# Reading a minibinder interface, edit by edit

A proline sits in a loop just before an exposed strand, offering its nonpolar ring to a partner. It belongs to our target, the anti-anti-sigma regulatory factor of Terracoccus luteus. Structures and binding effects alike are computed rather than measured, and may be mistaken.

Target: MPDRATRTPTGHPTGRPTPPDGPDERVGGRRPVHPTMTTVLDDGPPRLLHVRGRVDGATASTLGEQIDEASRRGFYRLHLDLTGVDELADEAVAALRRAHRDHAAHSTELSVLTAAGTEVDEIVAAAGLPRTPVSVAG

Starting minibinder: MKFRLKRKPTVLDNGDIRFEYYRADDAPNADPKDPDNPRVLIGQATFSKDTPKEEVFESFRRVLEEVLREYNAGIFTFDYKYRD

Folding the sequences together gives this model.
């Protein structure tokens, strides 16, 4: 009579006796702890380095290293996407100024994208760094 | 594209933990220390030193999965209308 093995369409396929519902439950189900900063390089062309999170005194040197590696210290044209950046501390601005100088020395473009109207956009502009503010759909 | 996880994270001078990921299989002899054939670093995620140790590796794994999903879905590329 019974034949279903049936079971279980759902969850994990442990079929017998009907599992409690542990398989669907997220064990350790808290959200991932967010990194302070992430970067992702789309190798292009053009090369595009996406930055997300906070670029503060703890992460600014890492941002500088990521820019240097992506652009070979200004040898390659680079698009730097800061639209996902929530904080840009003085140390980060210093890293951007160095990158700008490196690109100028090689006559290559460093194209900085910012989210228009944000504090980060204002900081980059106040530092006198060329940037392209973009509207982030929301 | 497949990302290869660096198996030992780097502890930064301030105690923060940086995970790096590289493009797999694009350069079988790639070595970050070899100036003639360096491994291509695709990105990194830096976690605060205060991140609970029991969560940091799982959190990085989830970050990497999100990055790969966004990359493969073209989400990064919709901002490219400003690239040229």
């Amino acid at each position: 009579m019974p034949d279903r093995a049936t079971r279980t369409p759902t969850g994990h396929p442990t079929g017998r006796p009907t599992p409690p519902d542990g398989p669907d439950e997220r064990v350790g189900g808290r959200r991932p702890v967010h990194p302070t900063m992430t970067t992702v390089l789309d190798d292009g062309p053009p090369r595009l380095l996406h930055v997300r999170g906070r670029v503060d005194g703890a992460t600014a040197s890492t941002l500088g290293e990521q820019i240097d590696e992506a652009s070979r210290r200004g040898f390659y044209r680079l698009h730097l996407d800061l639209t996902g950046v929530d904080e840009l501390a003085d140390e980060a601005v210093a890293a951007l100024r160095r990158a700008h100088r490196d690109h100028a020395a090689h006559s290559t473009e460093l194209s900085v994208l910012t989210a228009a109207g944000t504090e980060v956009d204002e900081i980059v502009a106040a530092a006198g760094l060329p940037r392209t503010p973009v509207s982030v759909a929301g | 594209m497949k990302f290869r996880l660096k198996r030992k994270p780097t502890v930064l001078d301030n105690g923060d933990i940086r995970f790096e990921y590289y493009r797999a299989d694009d350069a079988p002899n790639a070595d970050p220390k070899d100036p003639d054939n360096p491994r291509v670093l695709i990105g990194q995620a830096t976690f605060s030193k205060d991140t609970p140790k029991e969560e940091v590796f799982e959190s990085f794994r989830r970050v990497l999965e999100e990055v790969l999903r966004e990359y493969n879905a073209g989400i990064f590329t919709f901002d490219y209308k400003y690239r040229d």

The binder's third strand pairs with the target's Thr36 to Leu41, while its first helix covers that proline, Pro35. Each step edits the current lead, the best design so far, and is compared with it.

## Step 1: F47V + E55I

The binder's Phe47, on strand 3, rests on the target's Val33, His34 and Pro35. Glu55, in helix 1, touches target Val33 and forms a salt bridge with Arg30. The pair is predicted to weaken binding greatly. No reliable pose emerges; lost aromatic surface or lost charge could be responsible.

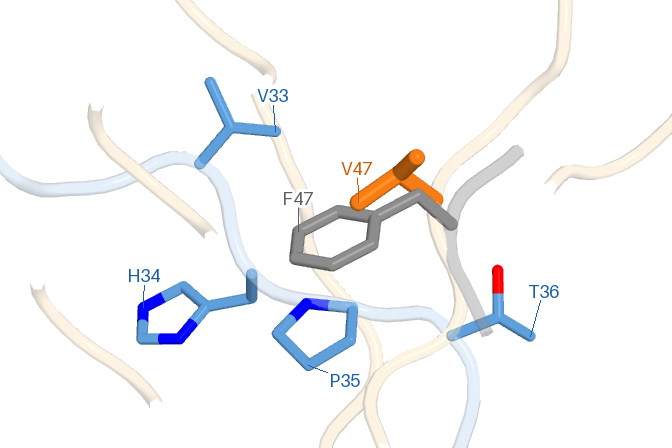
F47V by target Val33, His34 and Pro35, with the old side chain gray, the new orange and target residues blue. Throughout, dashed lines are the polar contacts of just the one model drawn; the description keeps to bonds found in a majority of the models.

## Step 2: P38S + A45P

Binder loop residue Pro38 grazes target Arg72, and Ala45, on strand 3, contacts target Pro35 and Thr38. Predicted binding weakens sharply, and the binder cannot be placed with confidence. Proline lacks a backbone NH and may distort the pairing strand, though the edits are not separated.

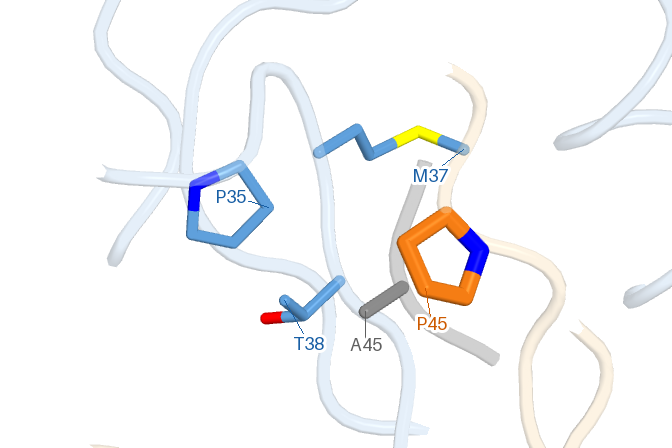
A45P near target Pro35, Met37 and Thr38.

## Step 3: D84S

The binder's last residue, Asp84, only brushes target Arg77 and His79. Serine is predicted to strengthen binding, and this becomes the current lead. It makes no lasting contact in this model, so the contacts leave the gain unexplained.

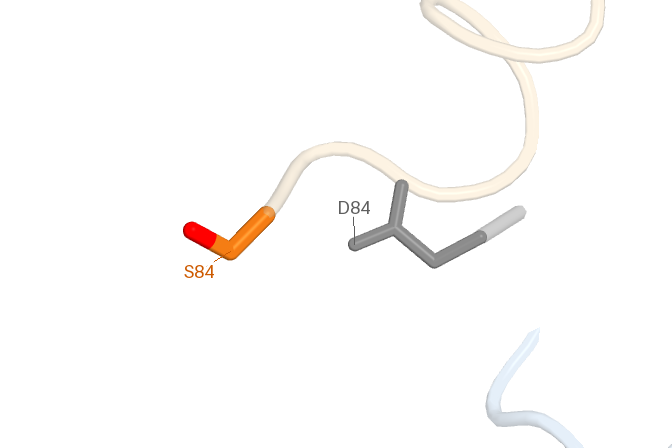
D84S, with no target residue close enough to draw.

## Step 4: V67I + K81I

Binder Val67, in helix 1, touches target Val40. Lys81, in helix 2, lies across target Leu48 and His50, forms a salt bridge with Asp81 and hydrogen-bonds to Thr83. Together the edits are predicted to strengthen binding, and both are kept.

The isoleucines retain the packing, while the lysine's polar bonds and binder Tyr71's contact with target Asp42 disappear. Branched hydrocarbon may suit these largely nonpolar patches, but neither edit can be credited alone.

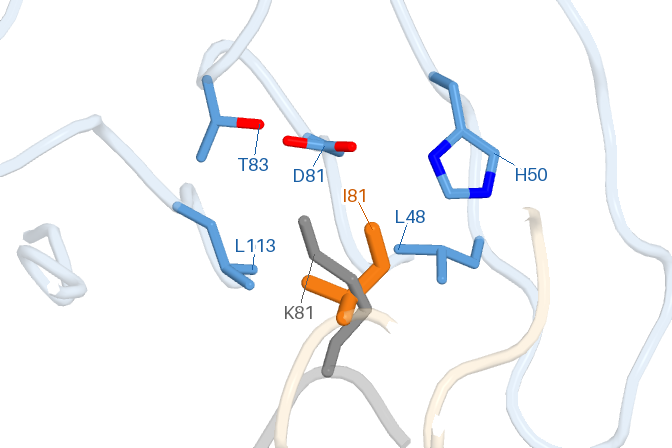
K81I among target Leu48, His50, Asp81, Thr83 and Leu113.

## Step 5: R61T + Y71H

In binder helix 1, Arg61 has no persistent partner, while Tyr71 now touches target Val40 and hydrogen-bonds to the Leu41 backbone. The prediction is for much weaker binding. Neither replacement holds a contact, the pose shifts, and binder Phe76 leaves target Val40 and His50. Losing the tyrosine may unsettle this neighbourhood.

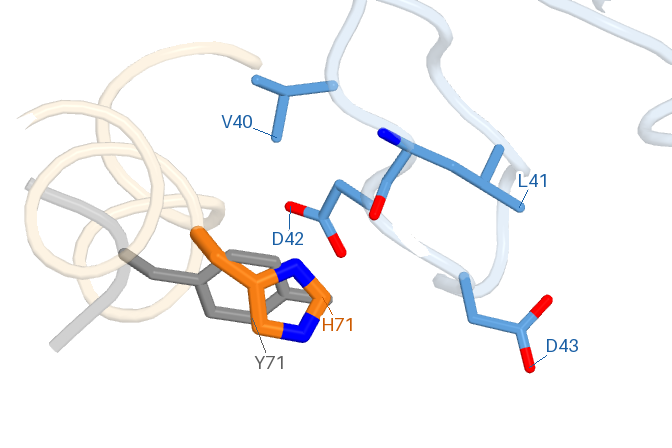
Y71H near target Val40, Leu41, Asp42 and Asp43.

## Step 6: P9V + E65T

Neither binder Pro9, on strand 1, nor Glu65, in helix 1, steadily touches the target. Replacing them is predicted to weaken binding severely. The binder docks differently, with Val9 pairing with the backbone of target Thr39 and touching Gln66. Perhaps the original proline discourages this competing strand pairing.

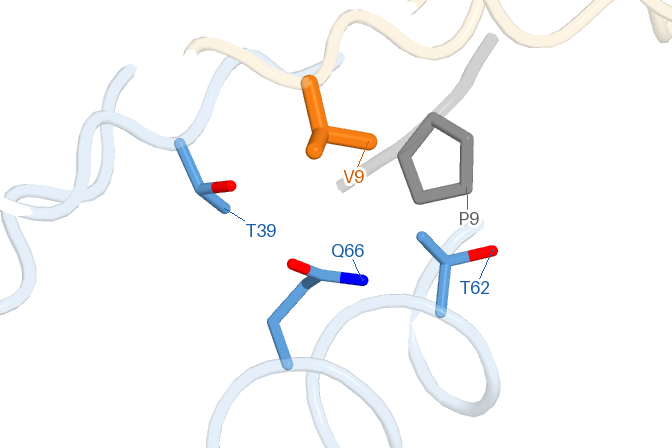
P9V with target Thr39, Thr62 and Gln66.

## Step 7: Y71H

Binder Tyr71, the partner of target Val40 and Leu41, now changes alone. This edit is predicted to weaken binding greatly. His71 touches target Val40 and His50 and hydrogen-bonds to Asp42, but the pose shifts and binder Phe76 again leaves Val40. The smaller, more polar ring probably cannot reproduce tyrosine's fit, which could also account for step 5.

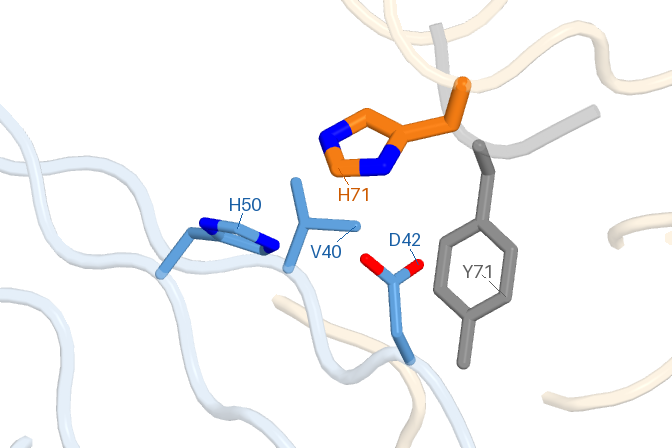
Y71H with target Val40, Asp42 and His50.

## Step 8: Q44R + E55D

Binder Gln44, on strand 3, hydrogen-bonds to target Met37 and Thr39 and lies against Thr62 and Gln66. Glu55 touches target Val33. Predicted binding strengthens, so both edits enter the current lead.

Arg44 keeps the Thr39 bonds and trades the other contacts for a salt bridge with target Glu69; Asp55 stays on Val33. The charge pair may help, but the shorter acid could contribute as well.

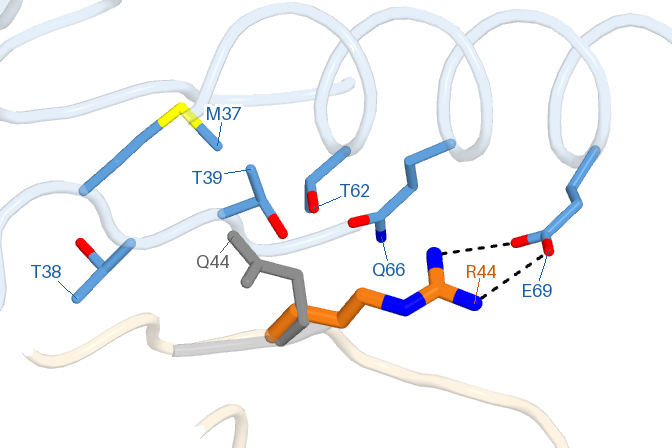
Q44R near target Thr39, Thr62, Gln66 and Glu69.

## Step 9: I42V + V63E

Binder Ile42, on strand 3, pairs with the backbone of target Leu41, and Val63, in helix 1, covers target Pro35. These edits are predicted to weaken binding. Val42 preserves the pairing. Glu63 stays on Pro35 and adds bonds to target Thr38 and Arg52, while binder Phe76 loses Arg52. Partly burying a charge may cost more than the new bonds repay.

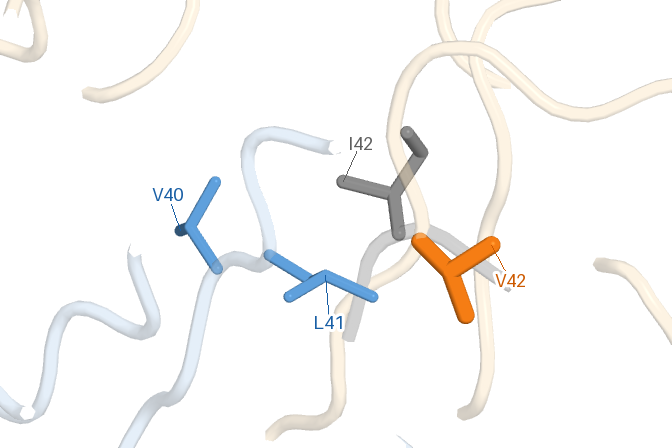
I42V beside target Val40 and Leu41.

## Step 10: T46F + L64W

On strand 3, binder Thr46 pairs with target Thr36 and Met37 and touches Thr59. Leu64, in helix 1, has no regular target contact. Weaker binding is predicted. Phe46 keeps the pairing and lies on target Met37 and Thr62, but binder Arg18 loses its bonds to target Thr62 and Glu65. The ring may crowd it out, or Trp64, also without a target partner, may strain the fold.

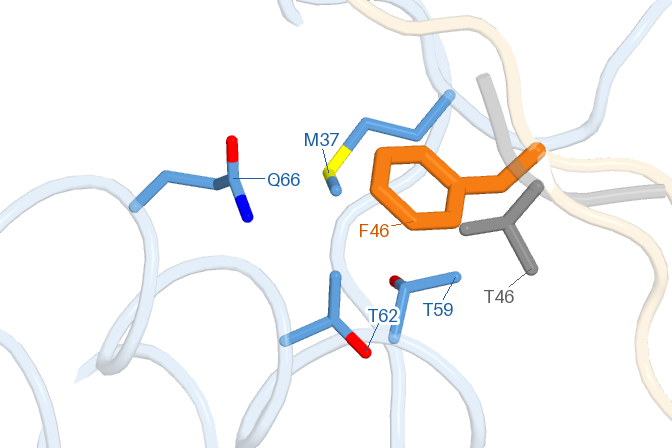
T46F with target Met37, Thr59, Thr62 and Gln66.

## Step 11: V63E + L64W

Binder Val63, over target Pro35, now changes together with its noncontacting neighbour Leu64. The combination is predicted to weaken binding heavily. Glu63 touches Pro35 and hydrogen-bonds to target Thr38, this time without a salt bridge, and Trp64 again finds no partner. An uncompensated charge and a bulky ring may both hurt; neither is tested alone.

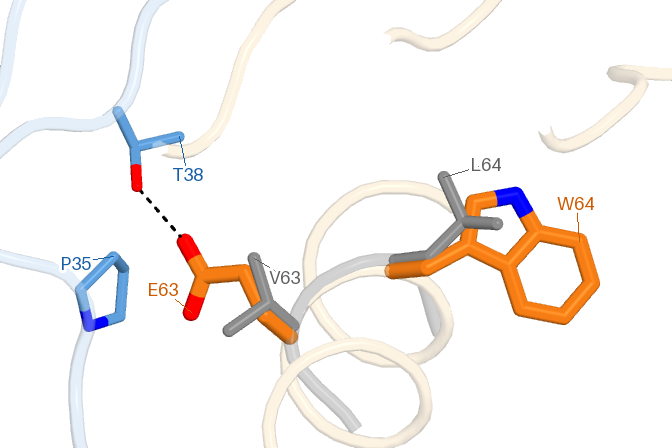
V63E + L64W, with target Pro35 and Thr38.

## Step 12: F76Y

From a binder loop, Phe76 contacts target Val40, His50 and Arg52, and its backbone hydrogen-bonds to His50. One added hydroxyl is predicted to weaken binding drastically. No dependable pose remains, suggesting that the ring's tip has little room for a polar group.

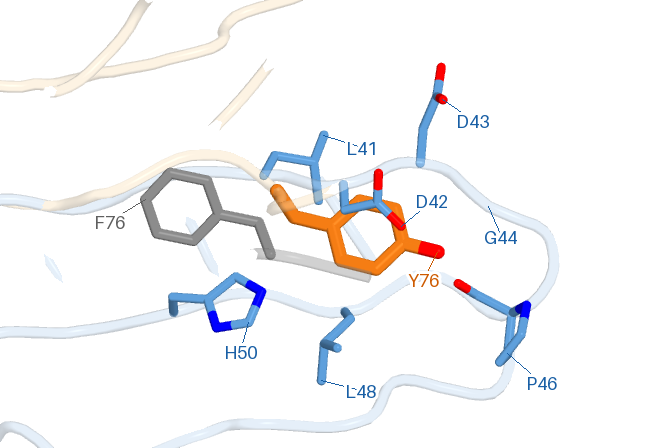
F76Y near target Asp42, Leu48 and His50.

## Step 13: Y21Q + I81V

Binder Tyr21, on strand 2, hydrogen-bonds to the backbone of target Thr39, and Ile81 covers target Leu48 and His50. Predicted binding falls steeply, leaving the placement uncertain. Both replacements are smaller, so either might leave a gap.

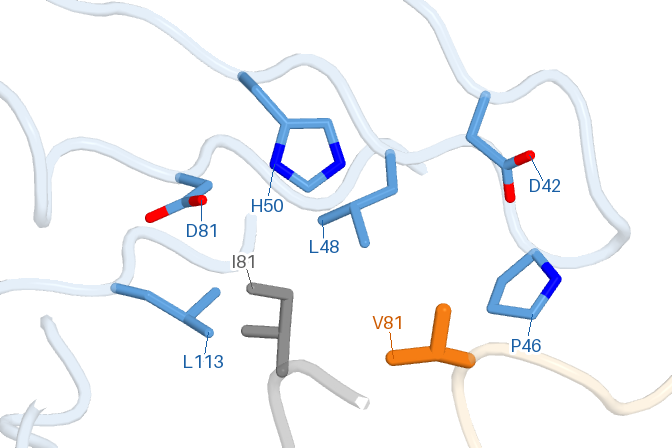
I81V near target Pro46, Leu48, His50 and Leu113.

## Step 14: L12F + I75L

Binder Leu12, on strand 1, skims target Thr62, as loop residue Ile75 does target Arg52. The edits are predicted to weaken binding substantially. The pose moves and neither new residue keeps a contact. Such faint original contacts do not explain the loss.

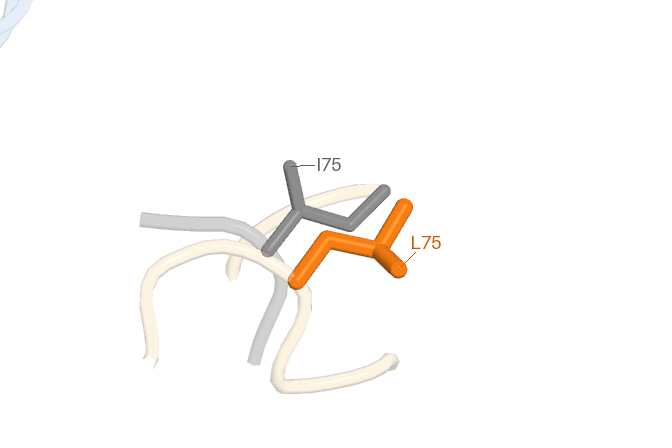
I75L, with no target residue within drawing range.

## Step 15: F47H + F78M

Binder Phe47 lies on target Val33, His34 and Pro35; Phe78, in helix 2, lies on target Pro46 and His79. Binding is predicted to weaken greatly, with no trustworthy pose. Each phenyl ring meets a target proline, a favourable stacking partner, so losing either could matter.

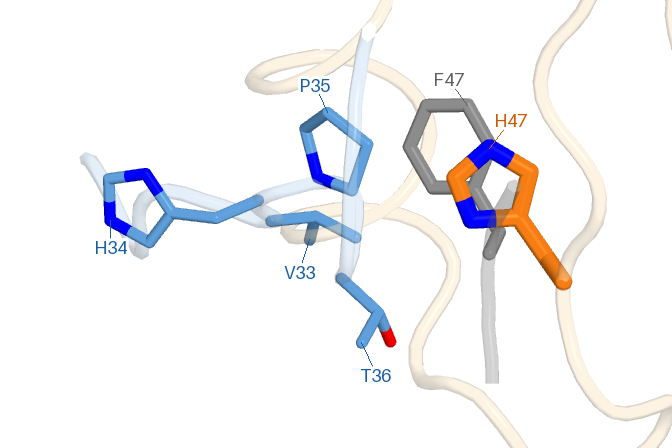
F47H by target Val33, His34, Pro35 and Thr36.

## Step 16: D16V + R44Y

Binder Asp16, on strand 2, grazes target Ala58, while Arg44 bonds to target Thr39 and Glu69. Predicted binding is essentially unchanged, and the current lead stands. Val16 settles against Ala58. Tyr44 keeps the Thr39 bonds, hydrogen-bonds to Glu69 and touches target Thr62 and Gln66. These contacts may offset the lost salt bridge.

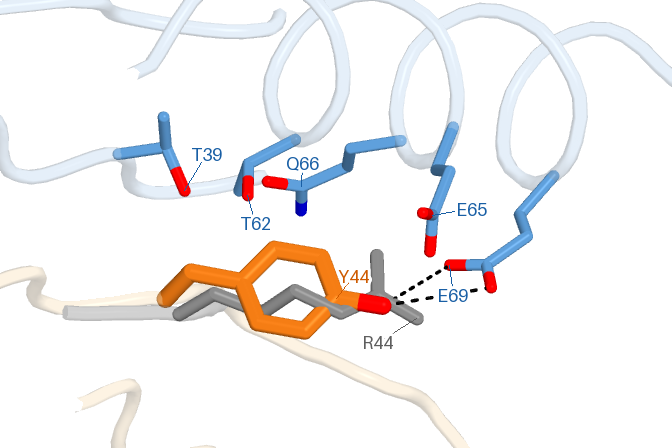
R44Y with target Thr39, Thr62, Gln66 and Glu69.

## Step 17: R44M + F78Y

Binder Arg44, the partner of target Thr39 and Glu69, changes alongside Phe78, which touches target Pro46 and His79. The pair is predicted to leave binding about the same, and is not kept. Met44 retains the Thr39 bonds and touches target Thr62, while Tyr78 preserves its ring contacts. Position 44 apparently need not be charged.

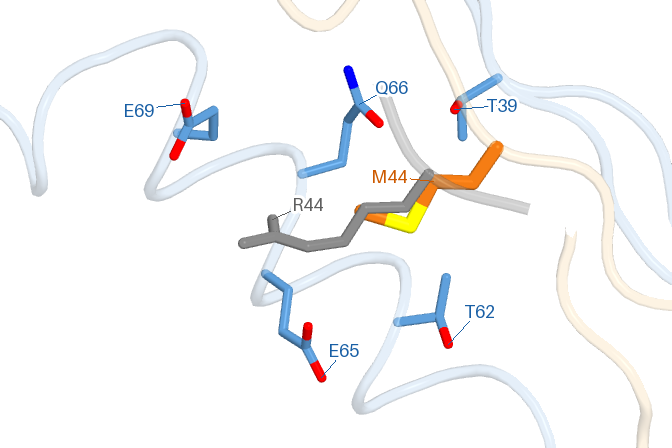
R44M with target Thr39, Thr62, Gln66 and Glu69.

## Step 18: R23Y + E70W

Binder Arg23, on strand 2, now only brushes target Asp43, and Glu70, in helix 1, forms a salt bridge with target Arg52. The edits are predicted to weaken binding strongly. The pose shifts and Tyr23 holds no contact. Trp70 lies against Arg52, which binder Phe76 no longer touches. Lost charge pairing and crowding are both plausible causes.

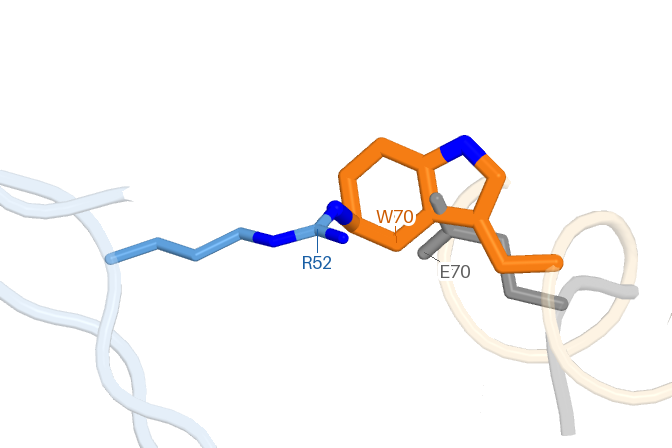
E70W beside target Arg52.

## What this target wants

The best design comes from step 8, carries Q44R + E55D + V67I + K81I + D84S, and is predicted to bind far more strongly than the start.

Final minibinder: MKFRLKRKPTVLDNGDIRFEYYRADDAPNADPKDPDNPRVLIGRATFSKDTPKEDVFESFRRVLEEILREYNAGIFTFDYIYRS

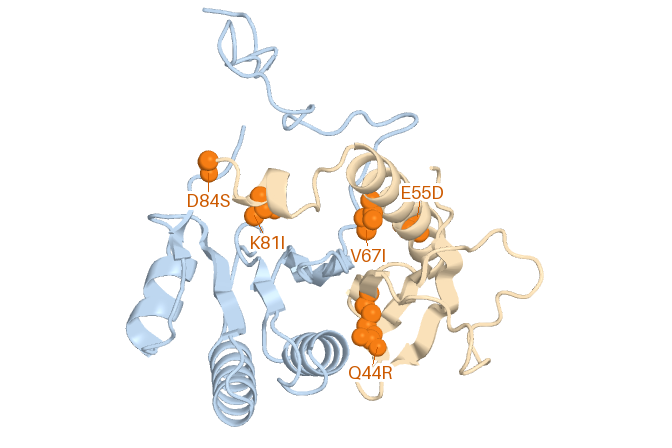
The final complex, with the target pale blue, the binder pale orange and changed side chains as orange spheres.

The predictions favor a continuous strand, binder positions 42 to 46, paired with target Thr36 to Leu41. Position 44 bonds through its backbone and accepts arginine, tyrosine or methionine in the combinations tried.

Around that strand, they favor nonpolar cover: binder Phe47 and Val63 on target Pro35, Ile67 on Val40, Ile81 on Leu48 and His50, and an aromatic residue at 78 on Pro46. Single edits give the clearest support to binder Tyr71 and Phe76, both on target Val40, and to serine over aspartate at 84. Binder Arg18 and Glu70 supply opposite charges for target Glu65 and Arg52.

The predictions argue against histidine at binder position 71 and tyrosine at 76. Less certainly, because these edits come in pairs, they disfavor proline at 45, glutamate at 63, tryptophan at 64 or 70, and removing Pro9 or Phe47.